Editing a minibinder against BAG family molecular chaperone regulator 1

The target is BAG family molecular chaperone regulator 1 from Actinopteri.

Target sequence: MTLGKSLKDMEERLTSYGVKEGCKLMMIGKRNSPEEEAELKKLKDIEKSVEQTAKKLEKVGGELTGLKNGFLAKDLQVEALGKLDHRVKTAAEQLMKTLEQIDALSVPENFSDCRMKKKGLVKTVQGFLAECDKIEACISDHLSKIQSKNLALAD

Starting binder: DSEIKRFIKVERVFRKMREISRSIEQLGQELNELREKYSREERIKLVKERKEEGEKELEEMIRKEFPKEEQEERIKEMKEYFKNLFEKLQ

Every structure here is predicted, and every binding outcome is inferred from those structures rather than measured.

What happens with binder edits F7Q and G28V, given that Phe7 rests against target Leu99, Gln126 and Leu129, while Gly28 grazes target Leu153?

Prediction: The mutant is predicted to bind far worse, so the start remains the working design. Val28 meets target Ala152 and Leu153, but Gln7 hardly reaches the target. Losing the ring from a largely hydrophobic patch is the likely cost.

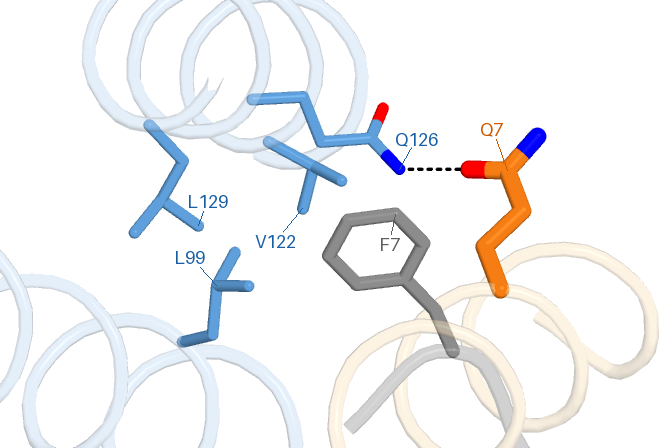
F7Q near target Leu99, Val122, Gln126 and Leu129, with the old side chain gray, the new one orange and target residues blue. The close-ups each come from a single predicted structure, whose polar contacts are dashed; the description keeps to bonds found in a majority of the models.

What about R12Y and R43M, where Arg12 forms a salt bridge with target Glu100 and Arg43 hydrogen-bonds to the target backbone at Ala154 and Asp155?

Prediction: Predicted affinity holds about level, and neither edit is kept. Tyr12 lies against target Met96 and hydrogen-bonds to Glu100, while Met43 meets target Leu153, plausibly replacing what the arginines supplied.

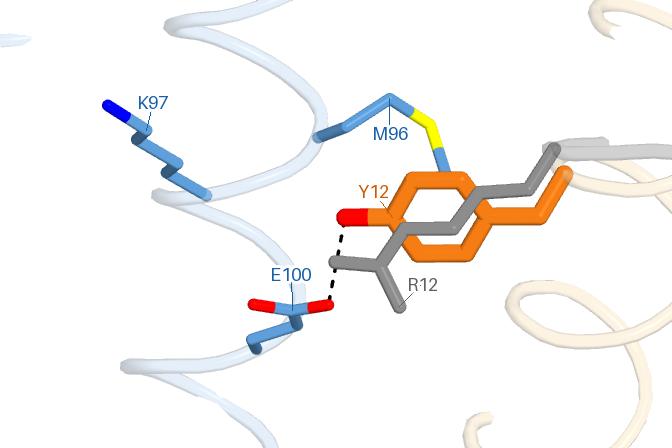
R12Y near target Met96, Lys97 and Glu100.

How do F7W and R22D fare? Phe7 covers the target's Leu99 patch, and Arg22 pairs with target Glu136 but sits near the positive Lys89.

Prediction: The pair is predicted to improve binding and enters the working design. Trp7 keeps the same partners with a larger ring, and Asp22 forms a salt bridge with target Lys89. Fuller packing, relieved repulsion or both may be responsible.

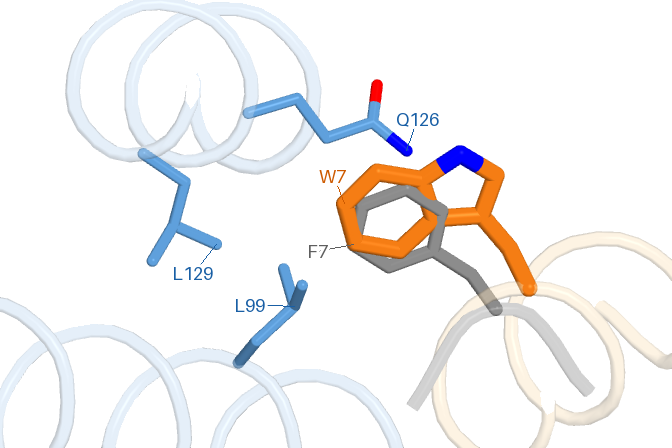
F7W near target Leu99, Gln126 and Leu129.

What follows from I4L, E11K, E25D and L89F? Ile4 touches target Val122, Glu11 touches target Met96 near Asp133, and target Leu151 meets binder Leu89 and, faintly, Glu25.

Prediction: Predicted binding is essentially unchanged, and the working design stays. Lys11 pairs with target Asp133, Leu4 adds target Asp103, and Phe89 meets target Ala152 and Leu153. Binder Lys5 and Ile8 lose packing against target Asp103, perhaps offsetting those gains.

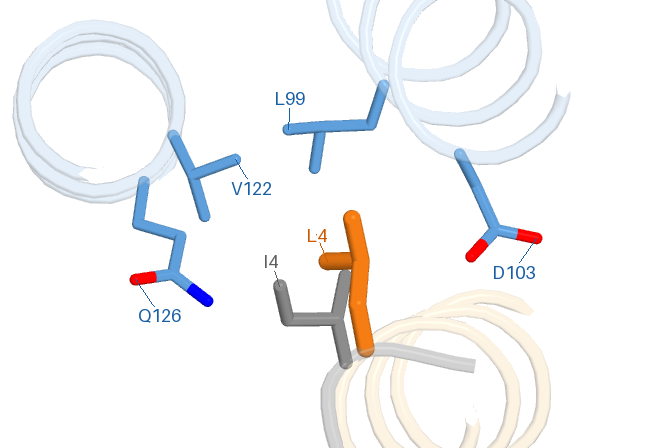
I4L near target Leu99, Asp103 and Val122.

What do I8L, R12N, R40F and Q90F do? Ile8 touches target Leu99, Glu100 and Asp103, Arg12 bridges target Glu93 and Glu100, Arg40 pairs with target Asp155, and Gln90 grazes target Leu153.

Prediction: Predicted affinity falls sharply, and the edits are dropped. Leu8 stays packed and both phenylalanines reach target Leu153, but Asn12 only brushes target Met96. The lost arginine salt bridges probably outweigh the new packing.

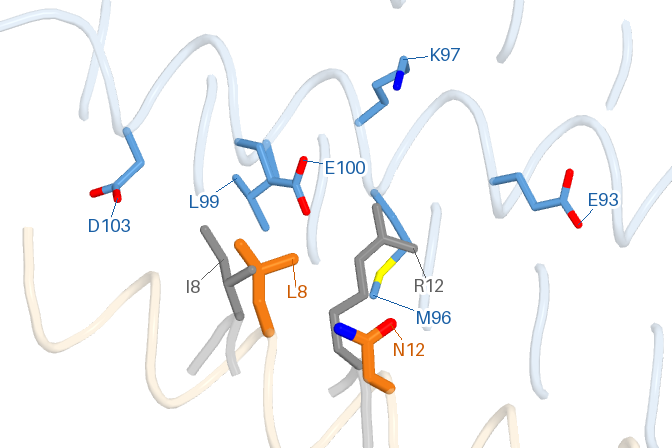
I8L and R12N near target Glu93, Met96, Leu99 and Glu100.

And R12Q, R15E, Q29N and R43L? Arg12 bridges target Glu93 and Glu100, Arg15 bridges target Asp133 and Glu136, Gln29 skims target Leu151, and Arg43 bonds to target Ala154's backbone.

Prediction: These edits are predicted to impair binding severely and are discarded. No reliable bound arrangement emerges, though reversing a positive charge beside target acids plausibly causes repulsion.

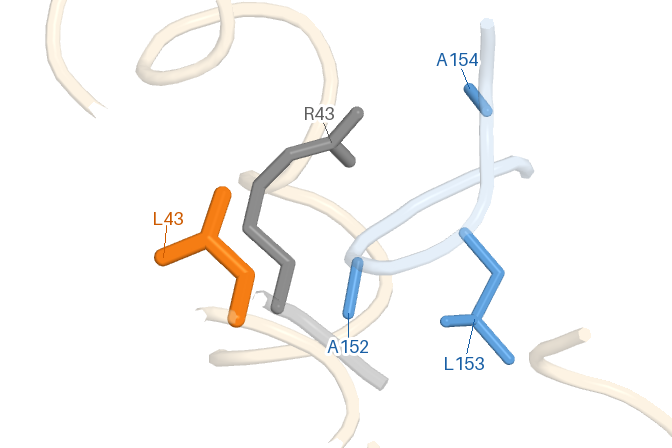
R43L overlaid on the working design's pose, near target Ala152, Leu153 and Ala154.

What comes of K5R and F86L, where Lys5 pairs with target Asp103 and Phe86 brushes target Leu153?

Prediction: Predicted affinity barely moves, and neither is adopted. Arg5 touches target Asp103 without the salt bridge, and Leu86 makes no lasting contact, suggesting that neither lost interaction is decisive.

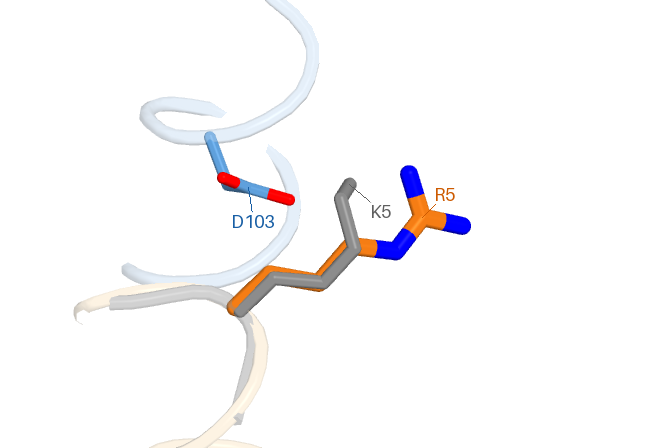
K5R beside target Asp103.

How does a mutant with E11D, R12F, L89M and Q90D behave? Glu11 and Arg12 touch target Met96, Arg12 also holds its salt bridges, Leu89 meets target Leu151, and Gln90 skims target Leu153.

Prediction: It is predicted to bind much worse and is set aside. Its placement is uncertain, but phenylalanine's inability to pair with the target's glutamates may contribute.

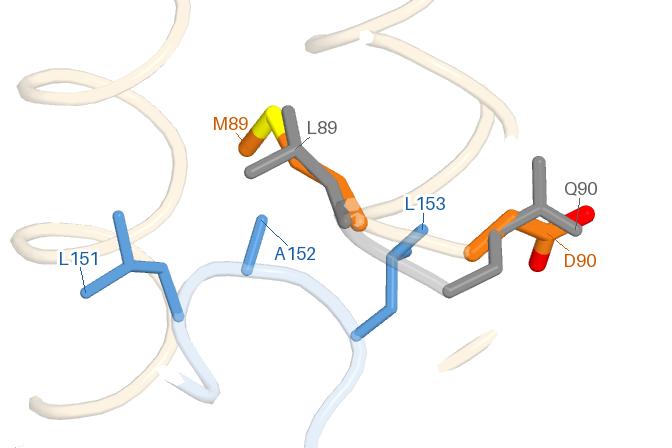
L89M and Q90D overlaid on the working design's pose, near target Leu151, Ala152 and Leu153.

What of R12Q, Q29M, N32Q and I44Y? Arg12 spans target Glu93, Met96 and Glu100, Gln29 grazes target Leu151 and Ala152, Asn32 touches target Ala152, and Ile44 touches target Leu153.

Prediction: The set is predicted to diminish binding greatly and is dropped. Gln12 hydrogen-bonds to target Glu100 and Gln32 to target Ala154's backbone, while Met29 and Tyr44 make only glancing contact. Neutral hydrogen bonds may not repay the lost salt bridges and packing.

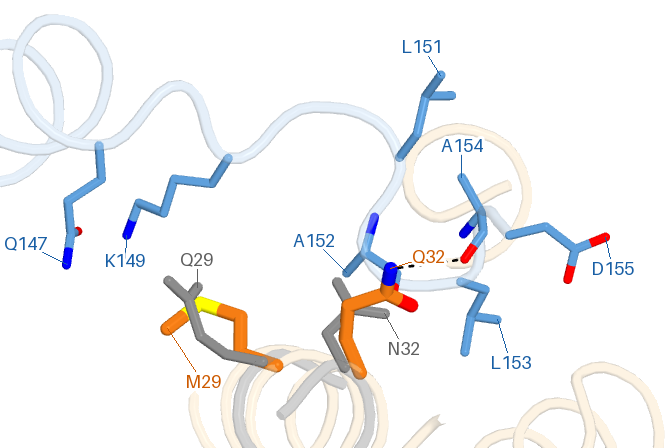
N32Q and Q29M near target Lys149, Leu151, Ala152 and Ala154.

Where do R15V, E25I, R35I and R43W lead? Arg15 bridges target Asp133 and Glu136, Glu25 brushes target Leu151, and Arg35 and Arg43 bond to the backbone at the target's C-terminal end.

Prediction: Predicted affinity falls steeply, leaving the working design in place. The complex cannot be modelled confidently, but stripping arginines from an acidic surface is a plausible cause.

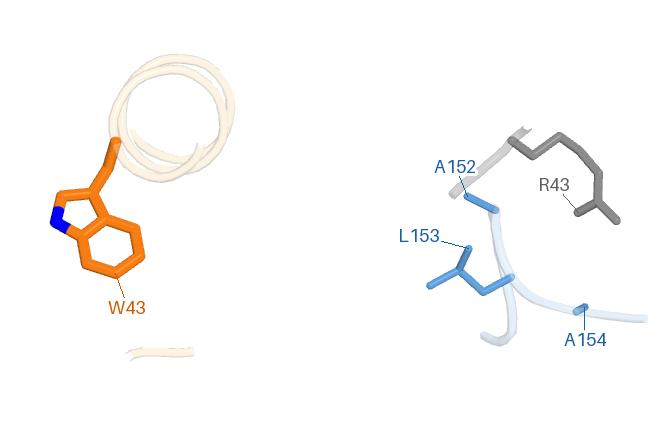
R43W overlaid on the working design's pose, near target Ala152, Leu153 and Ala154.

What is the effect of E25D, R43H, F86L and L89F? Arg43 bonds to target Ala154's backbone, Leu89 rests on target Leu151, and Glu25 and Phe86 skim the same stretch.

Prediction: The mutant is predicted to bind far worse and is not kept. None of the new residues holds a contact, and binder Arg40 loses its salt bridge to target Asp155, suggesting that this end loosens.

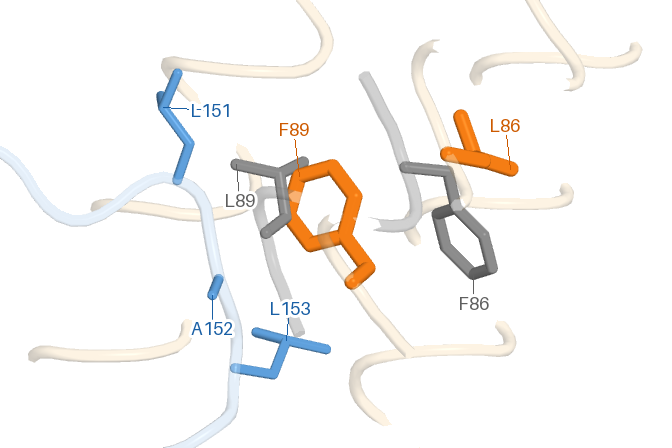
L89F and F86L near target Leu151, Ala152 and Leu153.

How about D1Q and R12V, where Asp1 pairs with target Lys118 and Arg12 spans target Glu93, Met96 and Glu100?

Prediction: The pair is predicted to impair binding heavily and is discarded. Gln1 has no stable partner, Val12 scarcely reaches target Met96, and nearby binder residues lose packing. The missing salt bridges are a likely cause.

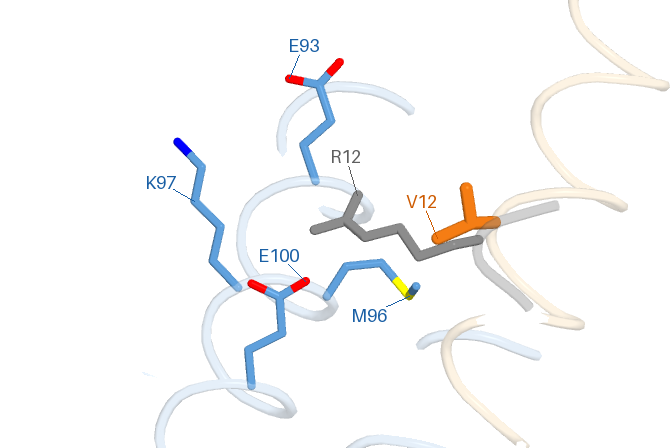
R12V near target Glu93, Met96 and Glu100.

What results from I4L, E19G, G28N and Q90E? Ile4 touches target Val122, Glu19 has no regular partner, and Gly28 and Gln90 graze target Ala152 and Leu153 respectively.

Prediction: Predicted binding stays about the same, so the working design stands. Leu4 adds target Asp103, while Asn28 bonds to target Leu151's backbone and touches Leu153. The contacts do not explain the lack of gain.

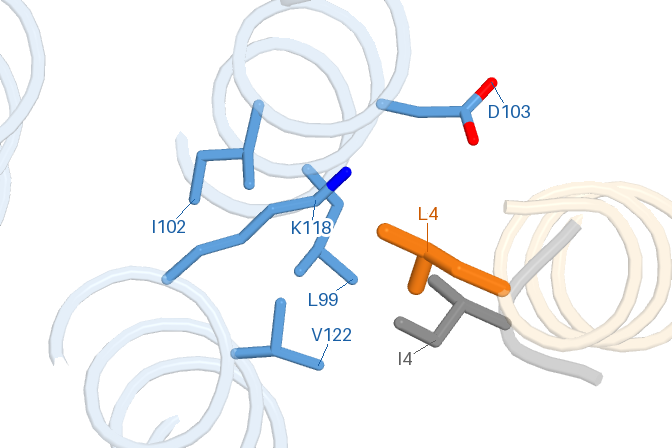
I4L near target Leu99, Asp103 and Val122.

What happens with D22E, Q29Y, N32K and E33L? Asp22 pairs with target Lys89, Gln29 skims target Leu151 and Ala152, Asn32 touches target Ala152, and Glu33 has no regular partner.

Prediction: The edits are predicted to boost binding, and all join the working design. The binder shifts, with Tyr29, Lys32 and Leu33 gathering around target Leu151. Tyr29 also lies against target Gln147 and hydrogen-bonds to Asn150. Glu22 retains target Lys89, though close to the target's acidic Asp85 and Glu136. Burying the target leucine probably helps, but no edit is isolated.

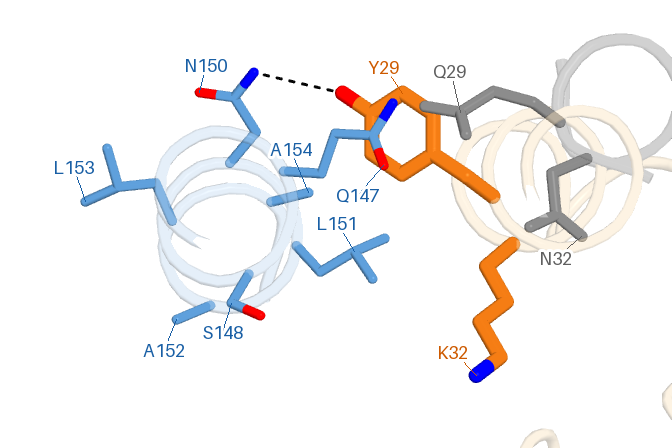
Q29Y and N32K near target Gln147, Asn150 and Leu151.

How do I8P, E11K, R12F and R15N fare? Ile8 touches target Leu99 and Glu100, and the other three touch target Met96, with both arginines also bridging target acids.

Prediction: Predicted affinity falls a long way, and the edits are dropped. There is no dependable pose to inspect. Proline may distort the binder's first helix, and neither arginine replacement can form salt bridges.

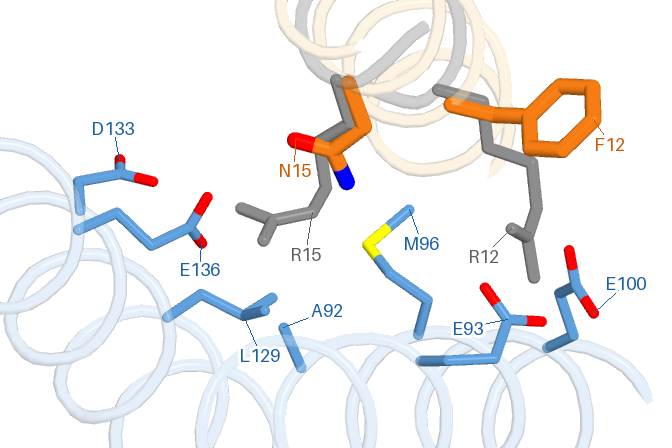
R12F and R15N overlaid on the working design's pose, near target Glu93, Met96, Glu100, Asp133 and Glu136.

What about K5R and K16A, where Lys5 pairs with target Asp103 and Lys16 has no lasting target contact?

Prediction: The mutant is predicted to bind about equally well and is not adopted. Arg5 preserves the salt bridge and Ala16 stays unengaged, which probably explains the tie.

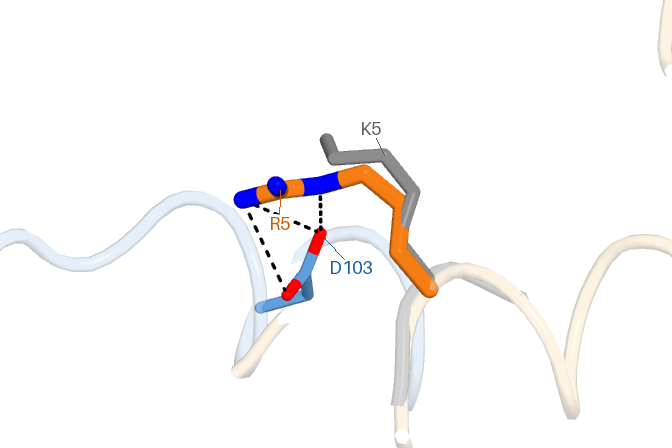
K5R beside target Asp103.

And D1S with K5R, where Asp1 pairs with target Lys118 and Lys5 with target Asp103?

Prediction: Predicted affinity is little changed, and the working design stays. Arg5 keeps the salt bridge, and Ser1's backbone hydrogen-bonds to target Asp103, possibly compensating for the lost pairing.

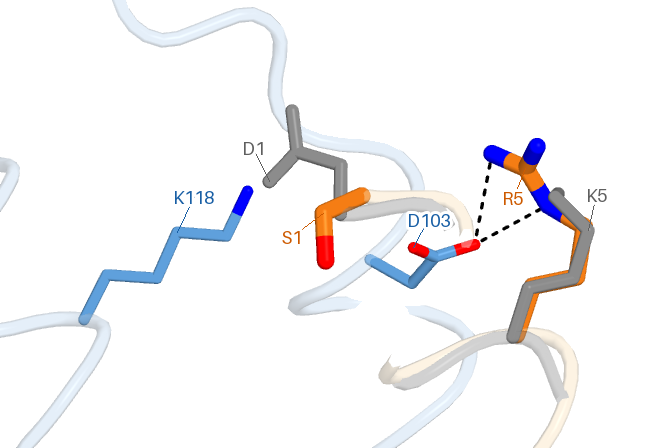
D1S and K5R near target Asp103 and Lys118.

The best design overall carries F7W, R22E (by way of Asp22), Q29Y, N32K and E33L. Its interface is confidently modelled, and it is predicted to bind far better than the start.

Final binder: DSEIKRWIKVERVFRKMREISESIEQLGYELKLLREKYSREERIKLVKERKEEGEKELEEMIRKEFPKEEQEERIKEMKEYFKNLFEKLQ

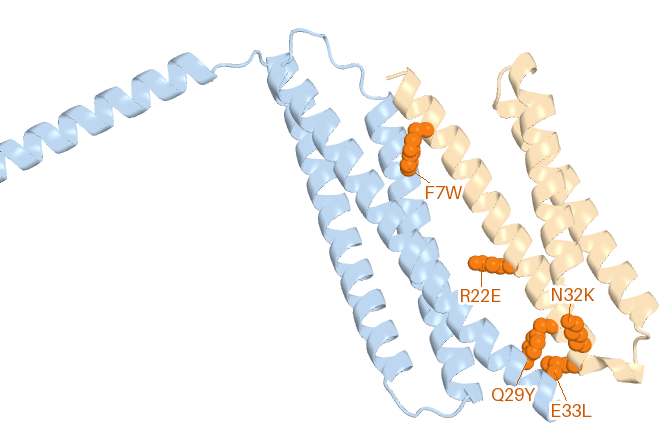
The final complex, with the target pale blue, the binder pale orange and side chains that differ from the start as orange spheres.

What does this target want from a binder? The predictions favor a long helix with hydrophobic packing toward both ends and matched charges between. At one end, binder Ile4, Trp7 and Ile8 cover the target patch around Leu99, Val122 and Leu129. At the other, Tyr29, Lys32 and Leu33 surround target Leu151, and Arg35 pairs with target Asp155. In between, the favored binder has arginines at 12, 15 and 18 facing target Glu93, Glu100, Asp133 and Glu136, and an acid at 22 facing target Lys89.

The predictions disfavor trading the ring at binder position 7 for glutamine, putting proline in the helix, shedding several contacts with the target's C-terminal end at once, and replacing Arg15 or Arg12. Among the replacements tried at 12, only tyrosine appears tolerated, perhaps because it keeps both packing against target Met96 and a polar link to Glu100. Every mutant combines edits, so these preferences for individual positions remain inferences.